# Side-chain changes at the interface of a nanobody with ribosomal protein bL17

The target is large ribosomal subunit protein bL17 from Aster yellows witches'-broom phytoplasma: MPFSKLGRNKSQRRALLRTLMTDLIVQEKIMTTESKAKELQKLADKMVTLSKKNTLHTRRQAKRHLFDEKINDDTTVLQKLFKNISSKYLDRQGGYTRVIKTVPRRGDSAPMAIIAFV

The starting binder is a nanobody (VHH) of 121 residues: QVQLVETGGGLVQPGGSLRLSCTASGFTVSDYFMHWVRQAPGKGLEWLSGILGNGGMTFYADSVKGRFTISRDNAKNTLYLQMNSLQPDDTAVYFCAKDRDRDGDKGPDYWGQGTQVTVSS

The two are predicted to dock like this:
């Protein structure tokens, strides 16, 4: 039963954060725990900042933090970030998302929040 | 003094509709993020919907998306929840709550007394 929580927790956190970033780009708002929403907010700020520079380098950097799935026949997650989402924030420097604190989750009373693009 | 008073609850048949109202005093609803939350008998709180102060962007839990609509009337200082296609598992006490700030990142700090909604045939 016992296993190294440190190593597995880091890998699981990175994969979860990558999934959450993907979902945020696709849905533009998601619900998760408050701690994960605040952590995702930092990543989302980085991702939008990268998308505004629109180079091969910034696309490769952004791709490390998401799964570049197809959203529809013409658009992938990365394309939505660099073409659609970035265009909304060309005149803004930071603060691209908001975190809305909701109520504790039933089962375990975890603090919950919504994170959404502004 | 801050007060929130929910009205509009009652008994409704499955598939029916109901509109809840939350009248605020002591503050201006458009200055704050406002929440709707419910509590079914013997269960914990379930967040349902929210609306930003200025600008009016709305948010919904997956469980009510497409059926419930949050809105407000700034002239009446009143928050609304339109509930359509009600089912027995929507039976609960419904609360409105004021967030500590405009953006909702501080969490609810004032709650109304709640209004009972019962969905039963």
């Amino acid at each position: 039963m016992p296993f190294s929580k440190l190593g597995r927790n880091k890998s699981q956190r990175r994969a979860l954060l990558r999934t959450l970033m993907t979902d945020l780009i696709v849905q533009e708002k998601i619900m998760t725990t408050e701690s994960k929403a605040k952590e995702l907010q930092k990543l989302a700020d980085k991702m939008v900042t990268l998308s505004k520079k629109n180079t091969l380098h910034t696309r490769r950097q952004a791709k490390r933090h998401l799964f570049d799935e197809k959203i529809n026949d013409d658009t992938t997650v990365l394309q939505k970030l660099f073409k659609n989402i970035s265009s909304k924030y060309l005149d803004r420097q930071g603060g691209y998302t908001r975190v809305i604190k909701t109520v504790p989750r039933r089962g375990d009373s975890a603090p919950m929040a919504i994170i959404a693009f502004v | 003094q801050v007060q929130l008073v929910e009205t509009g609850g009652g008994l409704v048949q499955p598939g029916g509709s109901l509109r809840l109202s939350c009248t605020a005093s002591g503050f201006t609803v458009s200055d704050y993020f406002m929440h709707w939350v419910r509590q079914a008998p013997g269960k914990g709180l379930e967040w349902l919907s929210g609306i930003l102060g200025n600008g009016g962007m709305t948010f919904y839990a997956d469980s009510v998306k497409g059926r419930f609509t949050i809105s407000r009337d700034n002239a009446k200082n009143t928050l609304y929840l339109q509930m359509n296609s009600l089912q027995p598992d929507d039976t609960a006490v419904y609360f409105c709550a004021k967030d500590r700030d405009r953006d909702g990142d501080k969490g609810p700090d004032y709650w109304g007394q709640g209004t009972q909604v019962t969905v039963s045939s």

The site centres on target strands carrying K29, M31, R98 to K101, I114 and A116, bordered by loop residues T102, V103, R106 and V118 and by K38 in a helix. In the starting binder, F33 and F59 lie against these strands, while framework residues V37 and W47 meet target V103. Numbering is sequential along each chain and follows no antibody scheme.

All structures and binding outcomes here are computed predictions, not measurements. Each trial makes one change to the parent, meaning the best design so far, and is judged against it.

## The binder beside target R98 to K101

Trial 1 makes the change D99N in CDR3, where the aspartate only grazes target K101. Were the binder to take on D99N, the predicted result would be improved binding, so the variant becomes the parent. The asparagine lightly touches target I100 and K101. Elsewhere, binder D105 gains a backbone hydrogen bond with target V99, and binder W111 settles against target V103. Removing a poorly paired charge may help these other residues seat themselves.

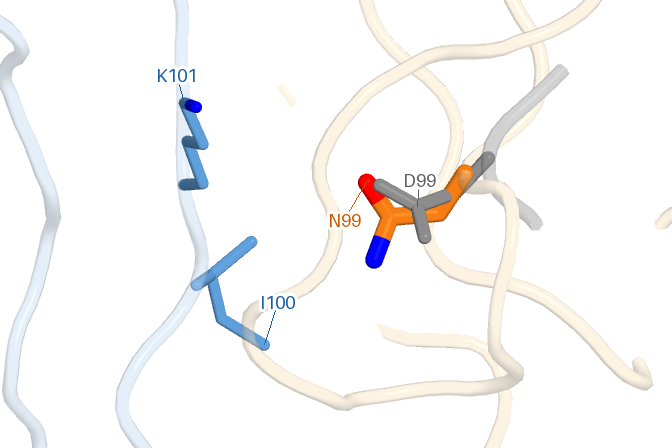
D99N beside target I100 and K101, with the old side chain in gray, the new one in orange and target residues in blue. Only one of the repeated predictions is pictured each time, with dashes for its possible hydrogen bonds; some don't hold up in repeat predictions, and the text doesn't count them.

Trial 2 introduces N54K in CDR2, replacing an asparagine in slight contact with target R98. The change is expected to strengthen the complex and is carried forward with D99N. The lysine has no stable partner on the target, so its contacts do not explain the gain.

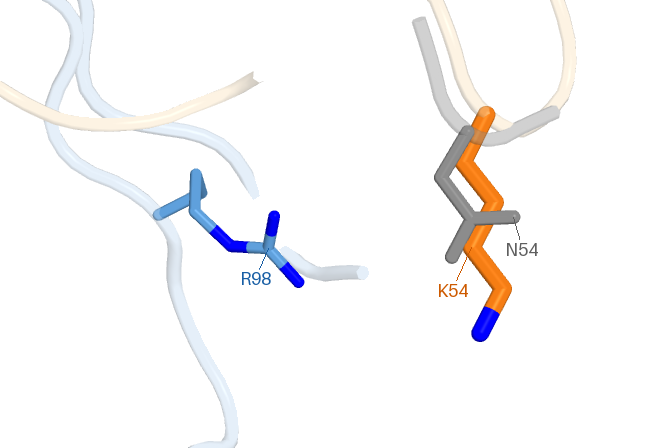
N54K, shown with target R98.

Trial 3, N99V, replaces the binder asparagine that brushes target I100 and K101. For binding, the change is predicted to be detrimental, and the parent stands. Valine makes no lasting contact. Binder G104 gains a backbone hydrogen bond with target K101, but two other CDR3 residues lose contacts present in the parent: D103 leaves target R98, and D105 gives up its salt bridge to target K38 and its packing against target V99. A branched, nonpolar side chain may support this loop less well than asparagine does.

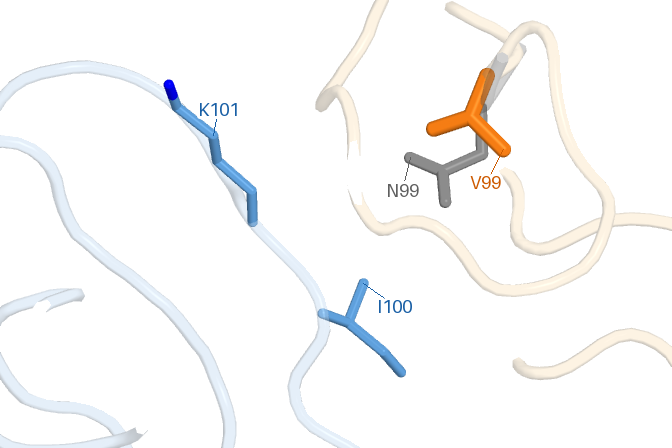
N99V, shown with target I100 and K101.

Trial 4, D105T, removes the aspartate that pairs with target K38 and holds target V99 through both packing and a backbone hydrogen bond. Introducing it is computed to leave binding about the same, and the parent is kept. Threonine only skims target R98, V99 and K101, while binder G104 gains the backbone bond to target K101. That bond may compensate, or the salt bridge may be worth little, as is common for ion pairs exposed to water.

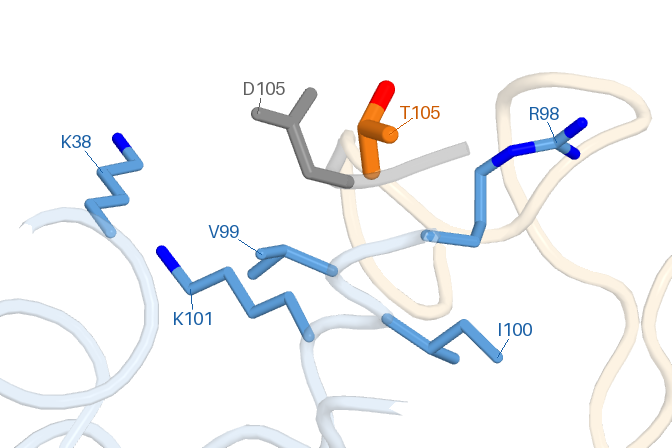
D105T among target K38, R98, V99, I100 and K101.

## The strand face around target I100 and I114

Trial 5 makes F59W in CDR2, where phenylalanine rests against target K29, I114 and A116. Were the binder to adopt it, the predicted result would be a large loss of binding, so it is set aside. Tryptophan meets the same residues, and binder G104 gains its backbone bond, while binder D105 loses its salt bridge and packing. The larger ring probably fits only by shifting the rest of the interface.

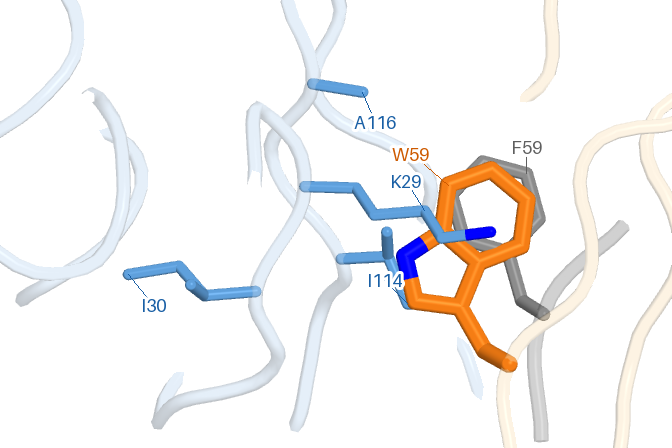
F59W, shown with target K29, I30, I114 and A116.

Trial 6, F59V, puts a small branched side chain in place of the same ring. This is expected to weaken the complex greatly, and the parent stays. Valine reaches target K29 and I114 but not A116. New contacts from binder F33 to target I114 and from binder H35 to target T102 apparently cannot replace the ring's broad surface.

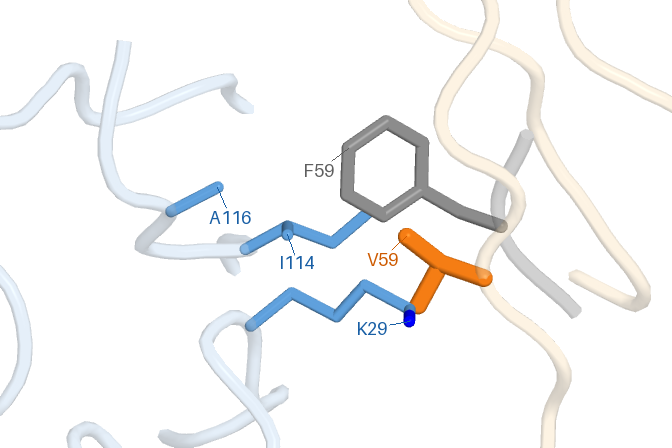
F59V, shown with target K29, I114 and A116.

Trial 7, H35I, alters a CDR1 histidine that lightly touches target I100, K101 and T102. For binding, the change is predicted to be strongly detrimental, and it is dropped. The variant cannot be placed reliably on the target, so there are no new contacts to read. The histidine may help shape the binder's own surface, a role its slight target contacts would not reveal.

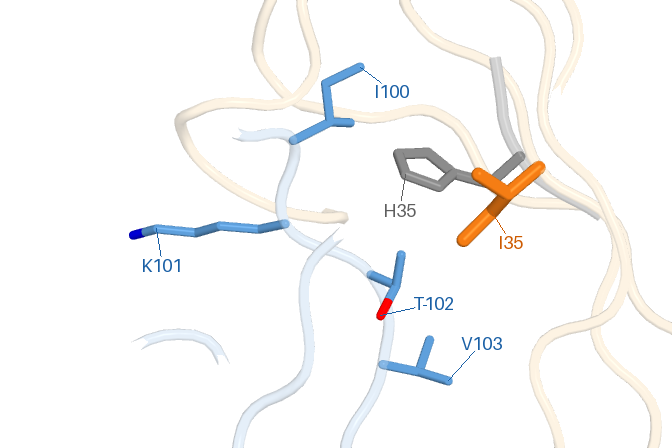
H35I, shown with target I100, K101, T102 and V103.

Trial 8, G104I, adds a side chain to a CDR3 glycine that skirts target V99, I100 and K101. Introducing it is predicted to lower binding sharply, and glycine is retained. Isoleucine makes only glancing contact with target Q41 and V99, and binder D103 leaves target R98. The loop probably relies on glycine's small size or backbone freedom.

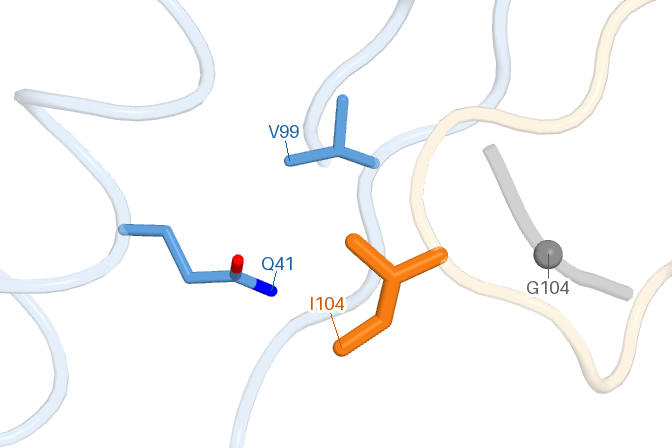
G104I near target Q41 and V99, with the old binder laid onto the new pose.

Trial 9, F59L, returns to the ring lying against target K29, I114 and A116. The computed effect is highly unfavorable for binding, and the parent is unchanged. No dependable model of the complex emerges. Since leucine is also nonpolar, hydrophobicity alone seems insufficient here.

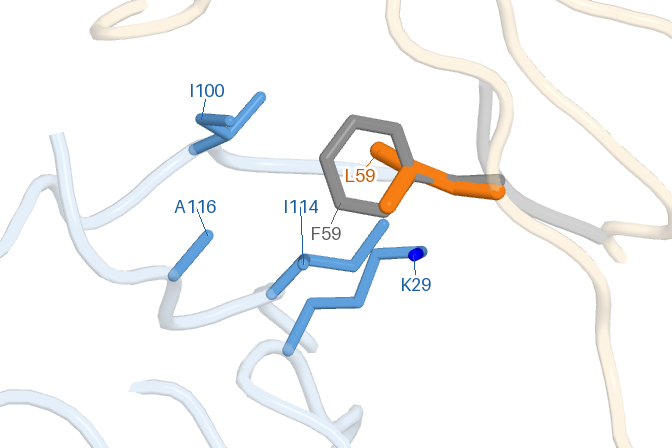
F59L, shown with target K29, I100, I114 and A116.

## CDR2 and CDR3 along the R98 strand

Trial 10 makes L52Y in CDR2, where the parent's leucine just reaches target I100. Were the binder to carry it, the expected result would be much weaker binding, so leucine stays. Tyrosine lies against target R98, binder F59 gains target I100, and binder G104 forms its backbone bond. However, binder D103 loses target R98, and binder D105 loses its salt bridge and packing. The rigid ring may crowd CDR3.

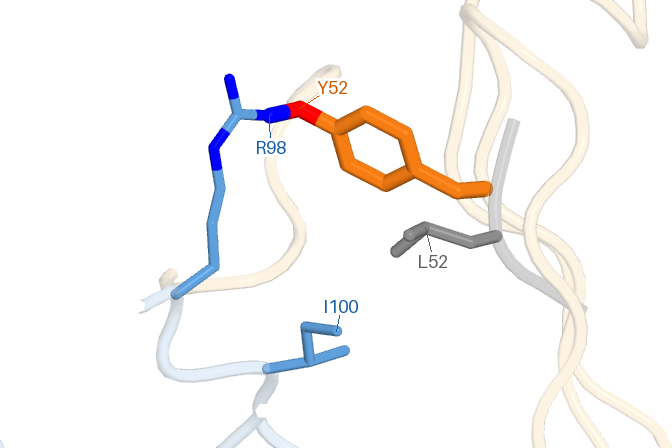
L52Y, shown with target R98 and I100.

Trial 11, D105R, reverses the charge of the residue that engages target K38 and V99. The complex is expected to remain about as strong, and the change is not adopted. Arginine merely brushes target V99 and K101. Binder D103 leaves target R98, while binder F59 gains target I100 and binder G104 bonds to the backbone of target K101. Together with D105T, this suggests that the salt bridge is dispensable.

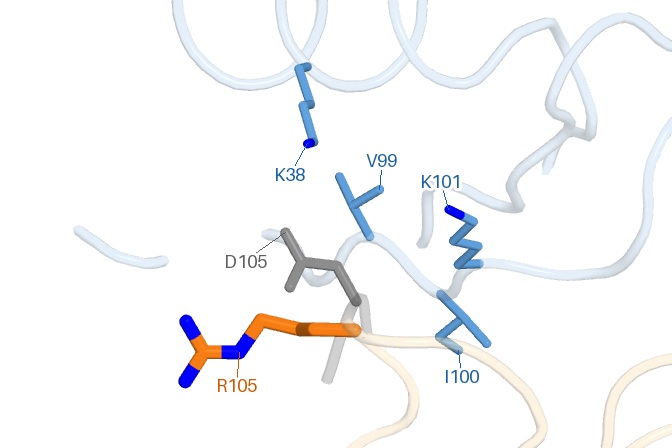
D105R among target K38, V99, I100 and K101.

Trial 12, N99Y, enlarges the residue in light contact with target I100 and K101. For binding, this is predicted to be severely detrimental, and asparagine is kept. Tyrosine presses against target K101 and hydrogen bonds to its backbone, with the same gains and losses elsewhere as for L52Y. Its bulk may distort CDR3 at a cost that the added contacts cannot repay.

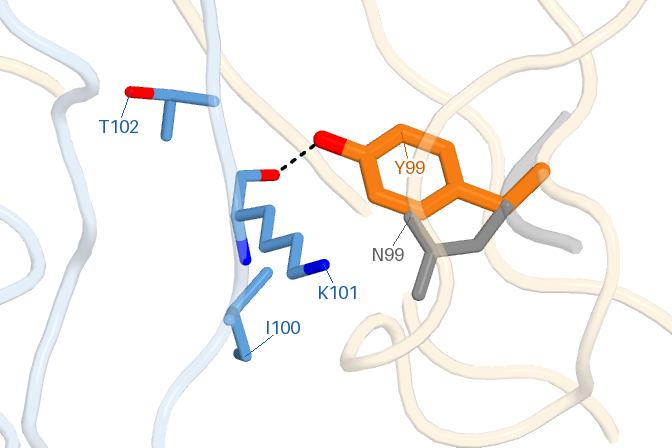
N99Y, shown with target I100, K101 and T102.

Trial 13, G104M, again replaces the glycine beside target V99 to K101. Introducing it is computed to lower binding, and the parent holds. Methionine lies across target R98 and I100 and makes a backbone hydrogen bond with target K101, but binder D103 and D105 lose their packing and the salt bridge breaks. The penalty is smaller than with isoleucine, perhaps because an unbranched chain constrains the loop less.

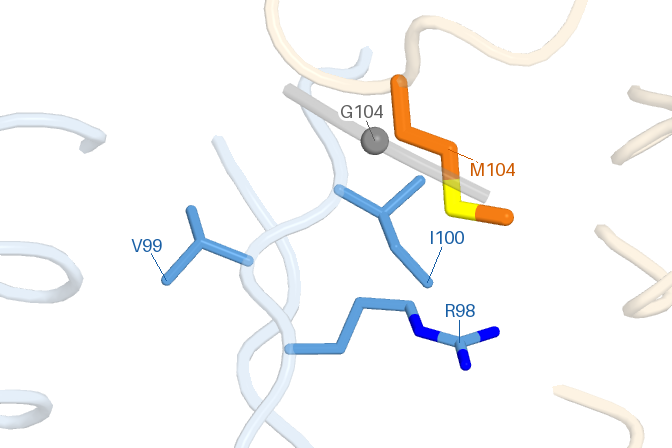
G104M, shown with target R98, V99 and I100.

## The hydrophobic patch and its borders

Trial 14, F33L, replaces the CDR1 ring that covers target I100. The predicted effect on binding is very unfavorable, and the change is discarded. The modelled complex is too uncertain to interpret, though leucine plausibly covers the isoleucine less well than a flat ring does.

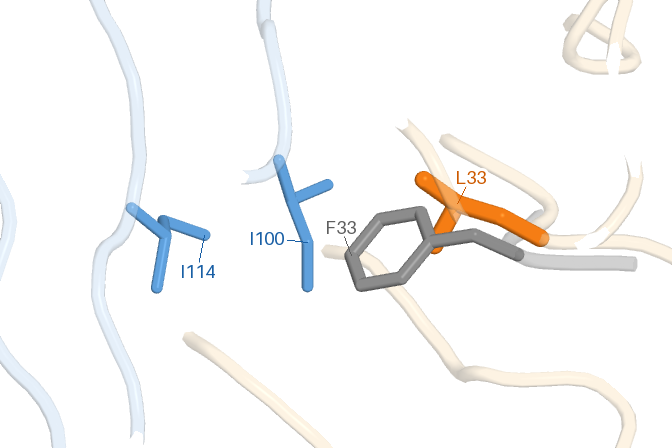
F33L, shown with target I100 and I114.

Trial 15, F59A, cuts the side chain spanning target K29, I114 and A116 back to a methyl group. Were the binder to take this on, a large loss of binding would be expected, so phenylalanine remains. Alanine keeps only target K29. Binder H35 and P108 meet target T102 and binder G104 gains its backbone bond, while binder D103 and D105 lose their packing and the salt bridge. Leaving target I114 and A116 without the ring is the likely cost.

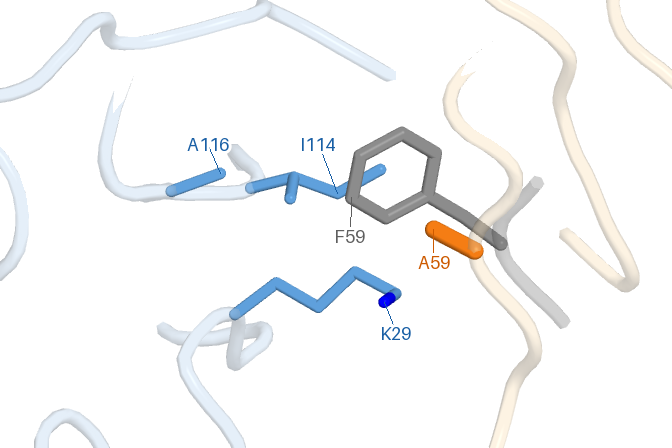
F59A, shown with target K29, I114 and A116.

Trial 16, L52M, exchanges the leucine that grazes target I100 for an unbranched side chain. The change is expected to strengthen the complex, and the variant becomes the parent. Methionine rests against target R98 and V118, while binder D103 leaves R98. Unlike tyrosine, it preserves the contacts of binder D105, which suggests that a flexible chain can reach this edge with less crowding.

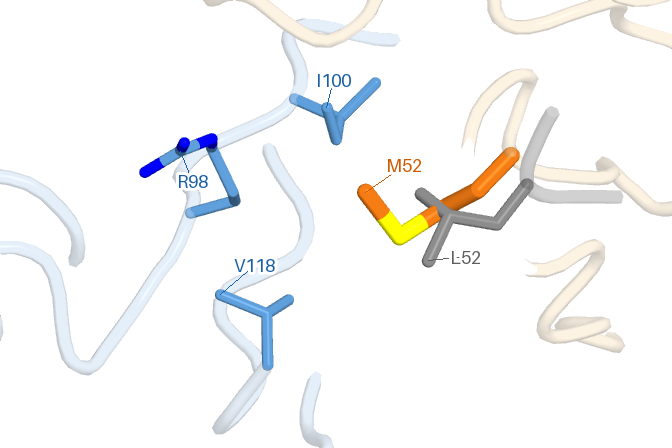
L52M, shown with target R98, I100 and V118.

Trial 17, P108E, alters a CDR3 proline in faint contact with target K101 and T102. For binding, the change is predicted to be strongly detrimental, and it is not kept. No trustworthy bound arrangement is obtained, so contacts offer no explanation. Proline may brace the loop, or glutamate may bring charge where it is poorly accommodated.

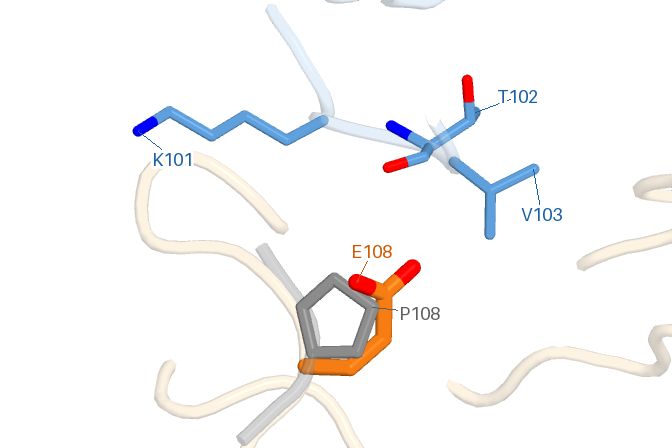
P108E, shown with target K101, T102 and V103.

## The interface as a whole

The best design carries L52M, N54K and D99N, and is predicted to bind far better than the start: QVQLVETGGGLVQPGGSLRLSCTASGFTVSDYFMHWVRQAPGKGLEWLSGIMGKGGMTFYADSVKGRFTISRDNAKNTLYLQMNSLQPDDTAVYFCAKNRDRDGDKGPDYWGQGTQVTVSS

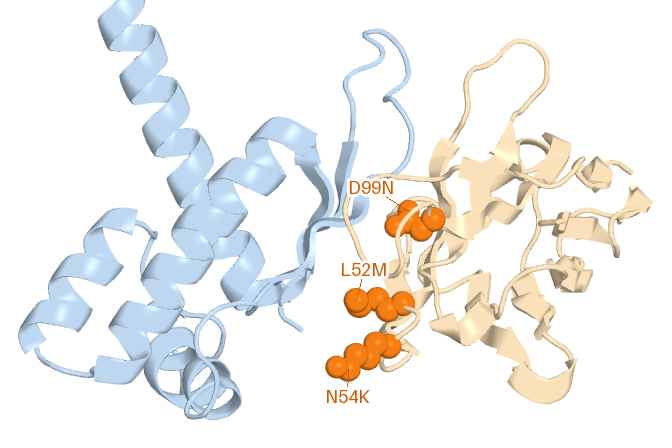
The whole final complex, with the target in pale blue, the binder in pale orange and side chains that differ from the start as orange spheres.

This interface is modelled with confidence and is largely hydrophobic. Binder F33 covers target I100, and binder F59 spans target K29, I114 and A116. In the binder's framework, W47 meets target M31, T102 and I114, while V37, L45 and W111 gather around target V103. Binder K43 sits near the like charge of target R106. None of these framework positions is varied, so their individual importance is unknown.

The predictions favor a binder with phenylalanine at 33 and 59; at 59, both larger and smaller replacements fare much worse. They favor flexible methionine at 52, small, neutral, polar asparagine at 99 and, for unclear reasons, lysine at 54. Position 105 tolerates acidic, neutral and basic side chains alike. They disfavor tyrosine at 52 or 99, valine at 99, and the tested replacements of binder H35, G104 and P108, residues that touch the target only lightly but may hold the binding loops in shape.